The target is Regulatory protein GemA: MNLNTVINIAKGQIGMAEDDYRAMLERVTGKASLKLMTDRQKTAVLDEMKRMGFQKTGGKRAPAARRDVRYCHVLWGLLHKAGVANVAGAKGLNAFIRSRYGAAWGAVPIDIDRMTDAKQISTVIEALQAWCKRHNIPTELPREGDRK

The starting design is a 72-residue minibinder: NSEAEAAFEKMITKAESILAGAKSGEVTDEIKDFAERNLPTILLALEEGKYSSELMSRAQEVHDLMQRVLDQ

Predicted starting complex, target first:
């Protein structure tokens, strides 16, 4: 399977919006199109997509492509581990979002990993952070120096 | 099974009692926490049509009220 095909599969699996996809390509390689890339550049794109949650082989749920969406999953996991959220995993998080925001937002994707509206995702983060705070669960992101 | 339905009904009955205070206009952190904890369970049951029609109707009303509470 060639690199272009794998990248296209990864794009579809992650559910990236076209603008987010092209911004990622340009960030990683300086180019907005696969046609202009070397194989080295395409490999760098795949490495970035793996960091965003692409998994070539099946099994457990692939991590979300978007950093903000991955953070929602982290917060939900903390809430469930603390015994606060009753339904574990993506099933519980997706049900929470549909339940709380479905009427207000209209067409909410079944799966948060397919959400592309950064404002809506930020609203979810804020709600989950507030819920964690009421239960004294730390929610701070790693500091810049901690990432190395 | 009937044990799972009885447990769900017990939770819905508790929700109805707790949310009666919210109808009078006061929304406490306890009411918000109860809603946040139970919304996914209630929604999943509603989507599956899991229990009796009467219990599902009560669950829908509880779910709608919990949404309004959390929107405040």
């Amino acid at each position: 399977m060639n690199l272009n095909t794998v990248i296209n599969i990864a794009k579809g699996q992650i559910g990236m919006a076209e603008d987010d996809y092209r911004a990622m390509l340009e960030r990683v390689t300086g180019k907005a199109s696969l046609k202009l890339m070397t194989d080295r550049q395409k490999t760098a794109v795949l490495d970035e997509m793996k960091r965003m949650g692409f998994q070539k082989t099946g099994g457990k749920r692939a991590p979300a492509a978007r950093r903000d969406v991955r953070y929602c999953h982290v917060l939900w996991g903390l809430l469930h581990k603390a015994g606060v959220a009753n339904v574990a995993g993506a099933k519980g998080l997706n049900a929470f979002i549909r339940s709380r925001y479905g009427a207000a937002w209209g067409a909410v994707p079944i799966d948060i990993d397919r959400m592309t509206d950064a404002k809506q995702i930020s609203t979810v983060i804020e709600a989950l952070q507030a819920w964690c705070k009421r239960h004294n669960i730390p929610t701070e992101l790693p500091r810049e120096g901690d990432r190395k | 099974n009937s044990e799972a339905e009885a447990a769900f009904e017990k939770m819905i009955t508790k929700a109805e009692s707790i949310l009666a205070g919210a109808k009078s206009g006061e929304v406490t952190d306890e009411i918000k926490d109860f809603a946040e904890r139970n919304l996914p369970t209630i929604l999943l049951a509603l989507e599956e049509g899991k229990y009796s029609s009467e219990l599902m109707s009560r669950a829908q009303e509880v779910h709608d009220l919990m949404q309004r509470v959390l929107d405040q």

All structures and binding effects described here are inferred by computation, not observed in an experiment.

In the first round, the binder bearing L70→V is predicted to stick to the target worse than the running best, here the starting design. In the binder's third helix, L70 rests against target R100, with a backbone hydrogen bond between them. The shorter, β-branched valine may not reach as far, but the variant cannot be placed reliably, so that is a guess. Leucine stays.

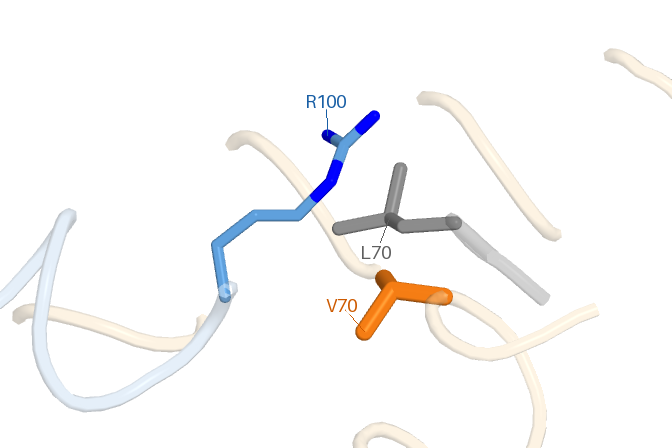
L70→V beside target R100, with the old side chain in gray, the new one in orange and the target in blue. Throughout, dashed lines are the polar contacts of just the one model drawn; the discussion ignores those that don't recur across predictions.

Carrying E36→S + D71→E, the binder forms a predicted interaction that roughly matches that of the running best. In the second helix, E36 hydrogen-bonds to target W131 and forms a salt bridge with target R134; serine gives up both but still lies against the tryptophan. Binder position 71 only grazes target R100 with either acid. The polar contacts of E36 seem to bring little net benefit, and neither change is kept.

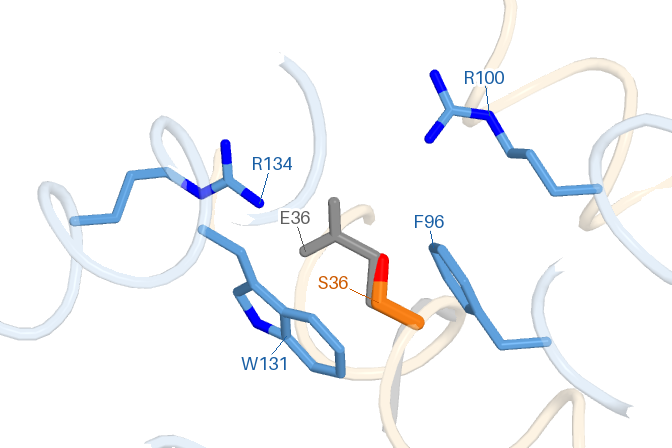
E36→S with target F96, R100, W131 and R134.

Following D33→E + E47→R, the modelled complex is less stable. Binder D33 normally hydrogen-bonds to target W131 and H135, while binder E47 forms a salt bridge with target R98. An arginine facing R98 would plausibly be repelled, but with two changes and no trustworthy placement of the variant, the blame cannot be divided. Both are dropped.

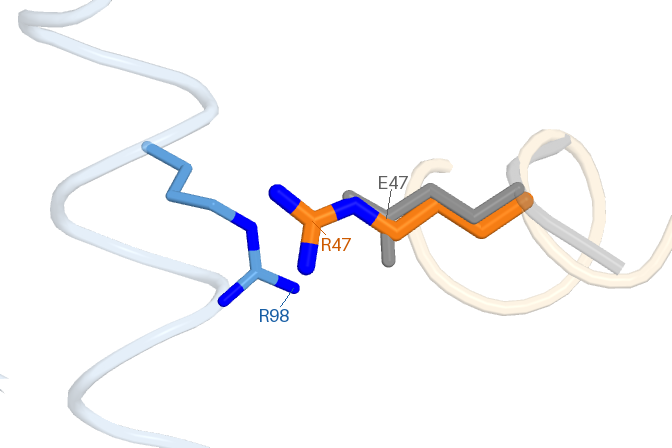
E47→R near target R98, with the variant laid onto the earlier design's pose.

The E47→K variant, set against the running best, is a weaker binder in the prediction. It too has no dependable bound structure, but this time the charge reversal stands alone. The likely cost is trading the salt bridge to target R98 for two neighbouring positive charges. Glutamate remains.

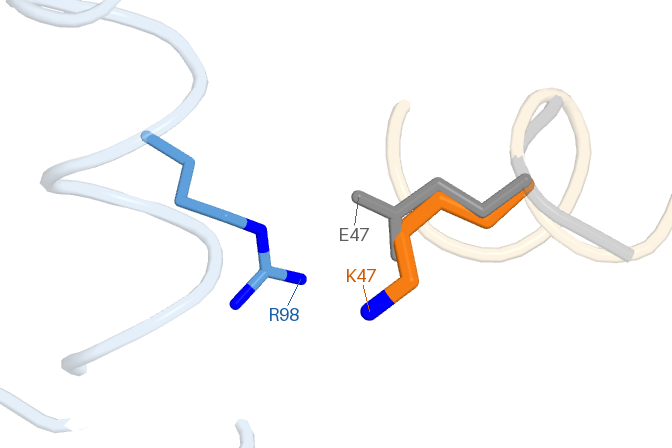
E47→K near target R98, with the variant superposed on the earlier design's pose.

The binder bearing E47→D is expected to hold the target about as well as the running best. Aspartate preserves the salt bridge to target R98, although packing around binder L39 and P40 rearranges. Taken with the lysine result, this suggests that charge matters more here than length. The change is not carried forward.

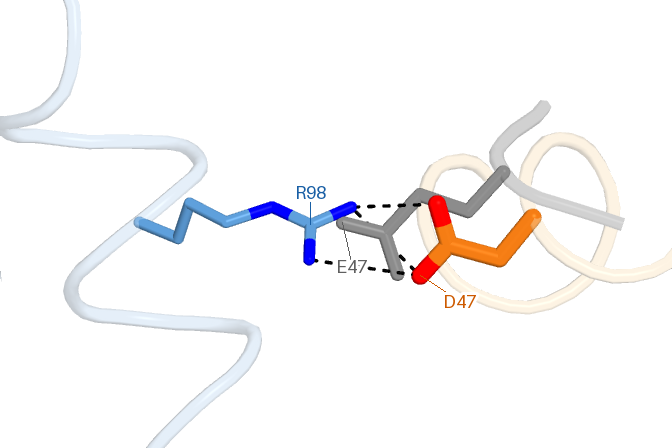
E47→D opposite target R98.

With E9→T + E36→M, the binder forms a stronger predicted interaction than the running best does. Position 9, in the binder's first helix, has no consistent contact before or after. M36 loses the glutamate's hydrogen bond and salt bridge and lies against target F96 as well as W131, while binder Q67 gains a hydrogen bond to target S99. A flexible, nonpolar side chain should suit those aromatic rings, though this round alone cannot separate the changes. Both enter the running best.

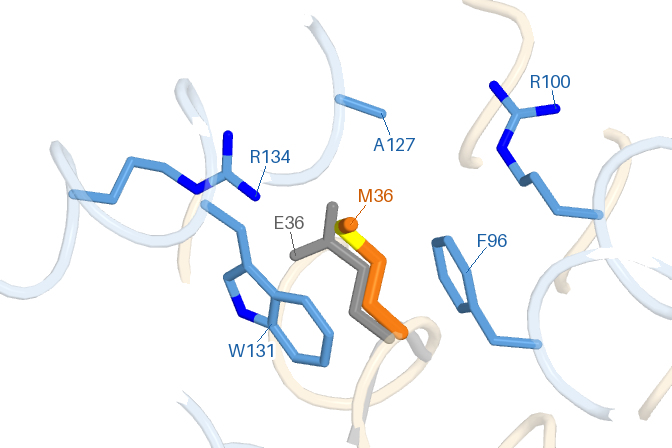
E36→M among target F96, R100, A127, W131 and R134.

Following Q67→N, the complex is computed to be far more stable. Glutamine, in the third helix, hydrogen-bonds only to target S99. Asparagine keeps the bond to that residue's backbone and also bonds to and lies against target R100. Binder L39 shifts its contact from S99 to R100, and binder L70 loses its backbone bond. The shorter amide probably fits this site with less flexibility to surrender on binding. This becomes the running best.

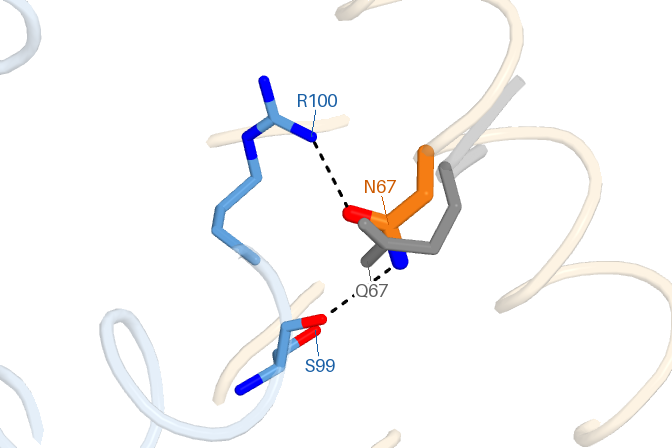
Q67→N with target S99 and R100.

Set against the running best, the L43→Q variant is predicted to be a stronger binder. Glutamine touches the same target residues as leucine, A95, R98 and S99, so the local contacts do not explain the gain, although a polar group may suit this partly polar surface. The binder also shifts: its D29 gains a salt bridge and a backbone hydrogen bond with target R134, while its K32 comes close to that like charge and its P40 leaves target F96. The change is kept.

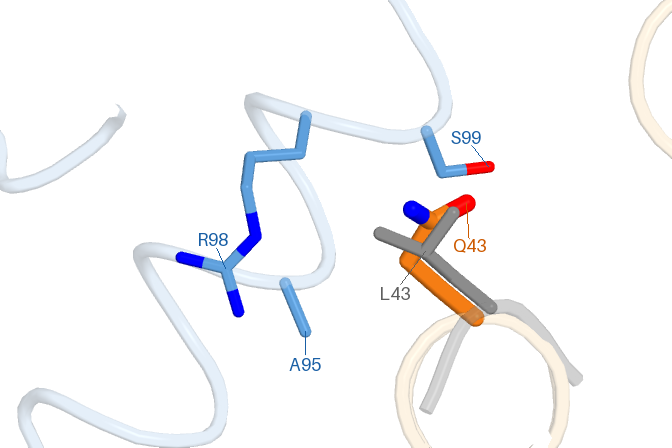
L43→Q alongside target A95, R98 and S99.

The binder bearing N67→Q is modelled as sticking less well than the running best. Glutamine still hydrogen-bonds to target S99 and R100, but the backbone bond with R100 goes, as do the links from binder D29 to target R134. The extra methylene may alter how the whole binder sits. Asparagine stays.

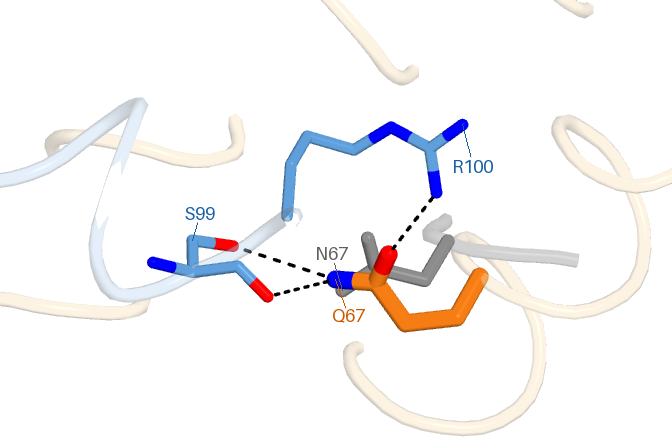
N67→Q beside target S99 and R100.

Carrying R37→K, the binder makes an interaction of about the same predicted strength as the running best. Both residues lie against target V84 and N86 and bond to them backbone to backbone. Such bonds need no particular side chain, which probably explains the tolerance. Arginine is retained.

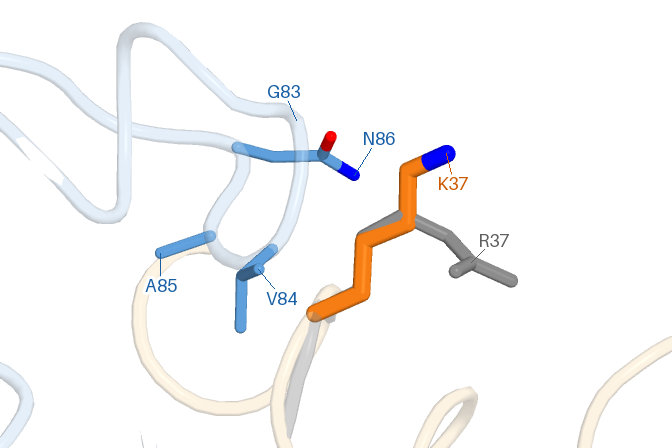
R37→K with target G83, V84, A85 and N86, the old binder laid onto the new pose.

After Q43→T, the modelled complex is about equally stable. Threonine still touches target A95 and S99, loses target R98 and adds a hydrogen bond to S99, while binder N67 loses its bond to the S99 backbone. These differences may cancel, and glutamine remains.

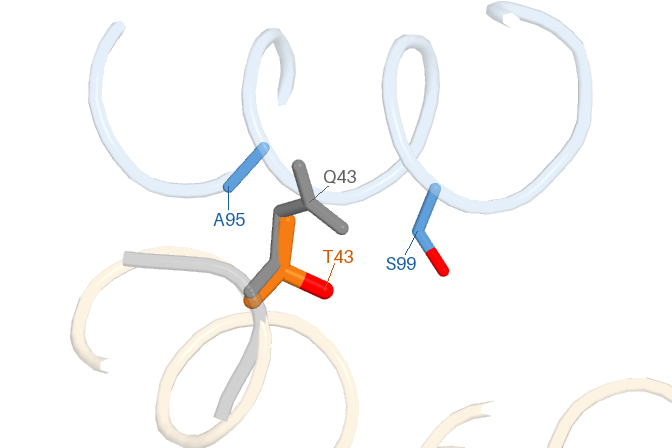
Q43→T with target A95 and S99, the old binder overlaid on the new pose.

The L39→V variant is predicted to be roughly equivalent to the running best as a binder. Leucine rests on target S99 and R100, whereas valine only brushes target F96 and S99, and binder N67 again loses its bond to the S99 backbone. Close packing from position 39 appears dispensable. The change is not adopted.

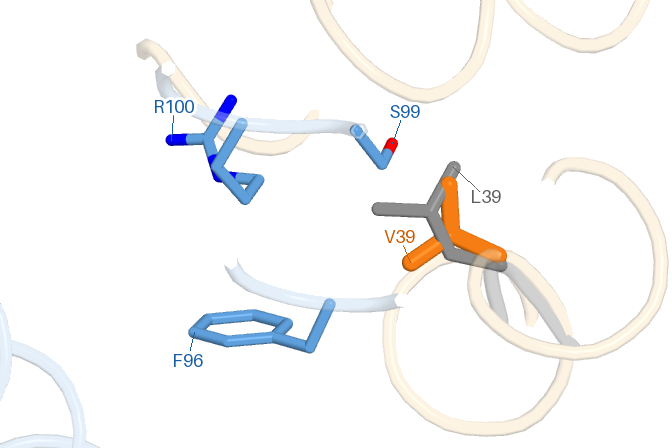
L39→V near target F96, S99 and R100.

The binder bearing N38→T is computed to stick about as well as the running best. The asparagine's hydrogen bond to target N86 dwindles to a glancing contact. That bond seems to be worth little, perhaps because water can replace it. The running best is unchanged.

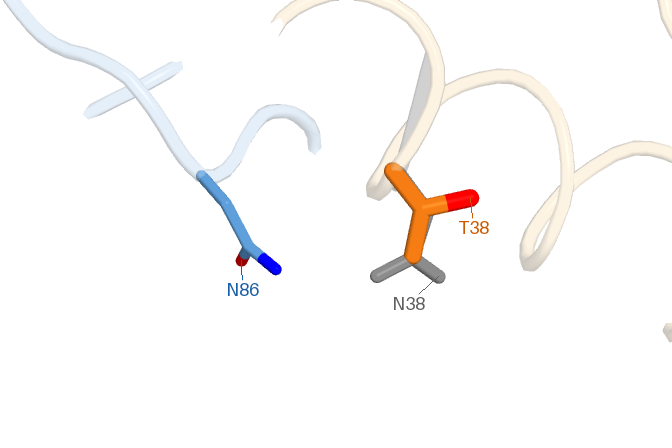
N38→T beside target N86, the old binder superposed on the new pose.

Carrying L70→Y, the binder forms a weaker predicted interaction than the running best. Leucine by now touches both target R100 and W131 and again has its backbone bond with R100. Tyrosine keeps only the packing against R100, and binder D29 loses its bonds to target R134. Since valine also fared worse, the site seems to prefer leucine's size and shape, and leucine stays.

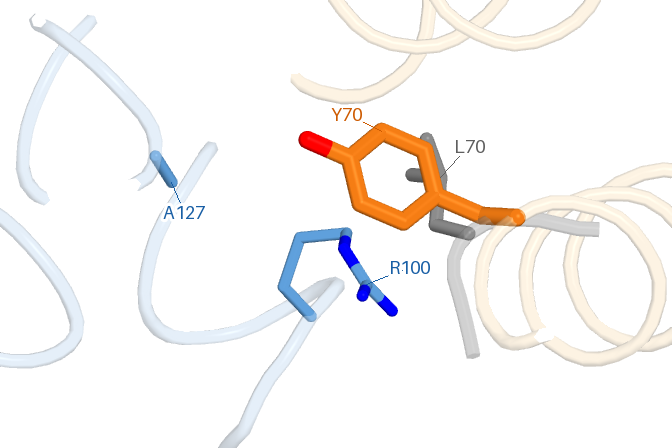
L70→Y with target R100 and A127, the old binder laid onto the new pose.

Following M36→E, the complex is predicted to be less stable. Glutamate recovers its hydrogen bond to target W131 and salt bridge to target R134, but gives up methionine's contacts with target W76 and F96. The binder shifts, and its D29 and D33 both lose their salt bridges to R134. Because binder T9 is still present, this round isolates position 36 and supports methionine as the source of the earlier gain. M36 is kept.

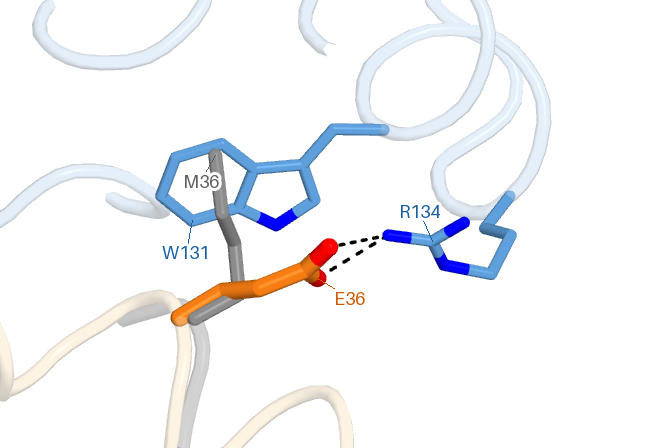
M36→E with target W131 and R134, the old binder overlaid on the new pose.

The M36→Y variant, compared with the running best, is a weaker binder in the model. Tyrosine lies against target F96, W131 and R134 but misses target W76. Again the binder moves, and its D29 and D33 lose their salt bridges. A rigid ring apparently cannot settle among these aromatics as methionine does, so the change is discarded.

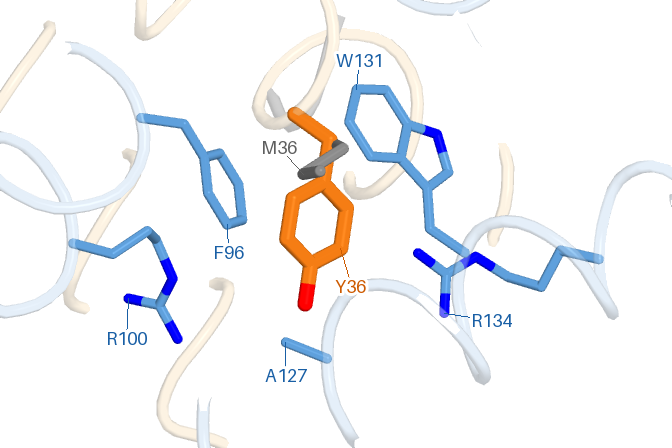
M36→Y among target F96, R100, A127, W131 and R134, the old binder laid onto the new pose.

The binder bearing L39→F is expected to hold the target less well than the running best. Phenylalanine touches target S99 and R100 just as leucine does, but backbone bonds are lost between binder D29 and target R134 and between binder R37 and target V84. Given that valine is tolerated, the extra bulk may be nudging the helix out of place. Leucine remains.

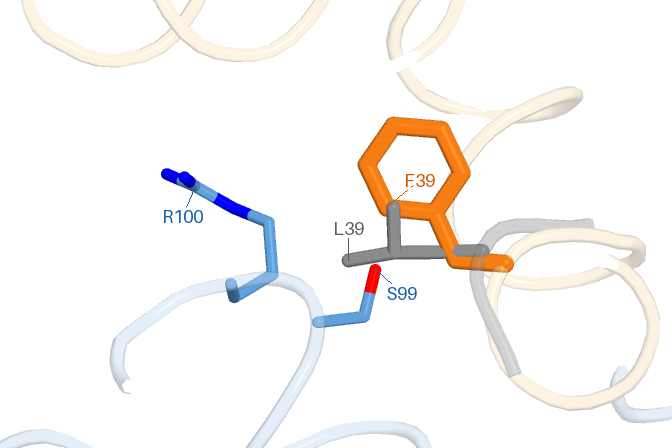
L39→F beside target S99 and R100, the old binder superposed on the new pose.

With N67→Y, the predicted interaction is far weaker than that of the running best. Tyrosine leans on target R100 and A103 but makes none of asparagine's hydrogen bonds to target S99 and R100, and binder D29 loses its bonds to target R134. Packing seems a poor substitute for a compact amide here, and asparagine is retained.

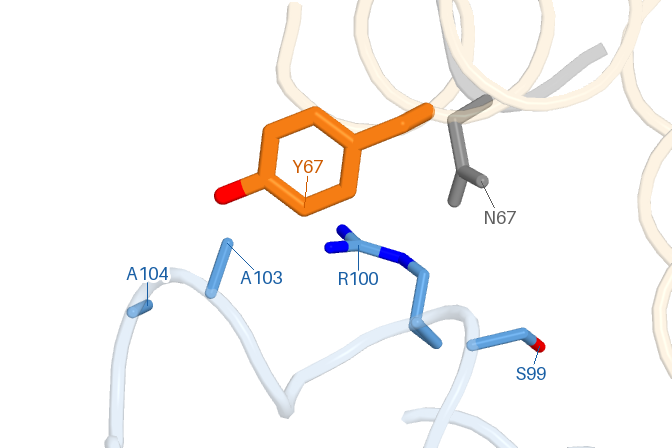
N67→Y with target S99, R100, A103 and A104.

Following T41→S, the computed complex is about as stable as before. Threonine hydrogen-bonds to target N86, whereas serine merely skims target V87. As with binder N38, this bond to the target's loop appears expendable on its own. The change is not taken up.

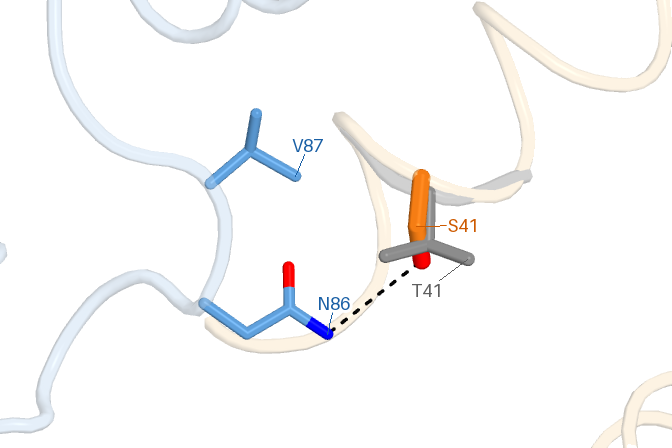
T41→S near target N86 and V87, the old binder laid onto the new pose.

The best design overall carries E9→T + E36→M + L43→Q + Q67→N. Its interface is modelled with confidence, and it is predicted to bind far better than the starting design.

Its sequence is: NSEAEAAFTKMITKAESILAGAKSGEVTDEIKDFAMRNLPTIQLALEEGKYSSELMSRAQEVHDLMNRVLDQ

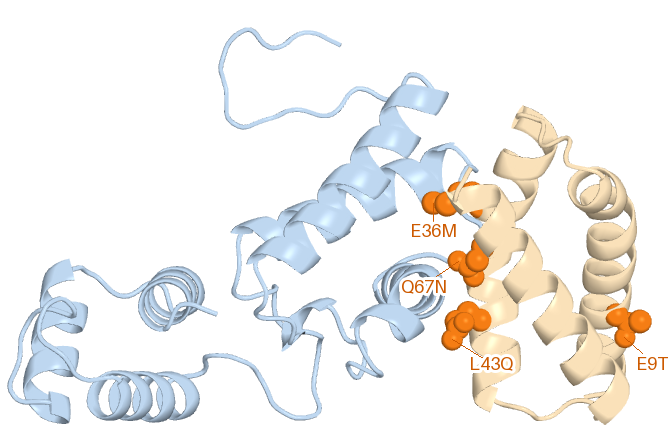
The whole final complex, with the target in pale blue, the binder in pale orange and the side chains that differ from the start as orange spheres.

Against GemA, the predictions favor an interface carried by the binder's second and third helices, above all by positions 67 and 36. Position 67 does best with asparagine, a short amide that hydrogen-bonds to target S99 and R100. Position 36 does best with methionine, flexible and nonpolar against target W76, F96 and W131. Around these, the models prefer an acid at 47 facing target R98, leucine at 70, and a polar residue at 43, where glutamine and threonine serve about equally. Binder D29 and D33 pair with target R134 in the best design, and several weaker variants lose one or both salt bridges, though no round tests them in isolation.

The binder's edge along the target's V84 to V87 loop is more forgiving, accepting modest single changes at 37, 38 and 41, and position 39 can shrink to valine. The predictions disfavor a positive charge at 47, glutamate at 36, the longer amide at 67, valine at 70, and the aromatic rings tried at 36, 39, 70 and especially 67.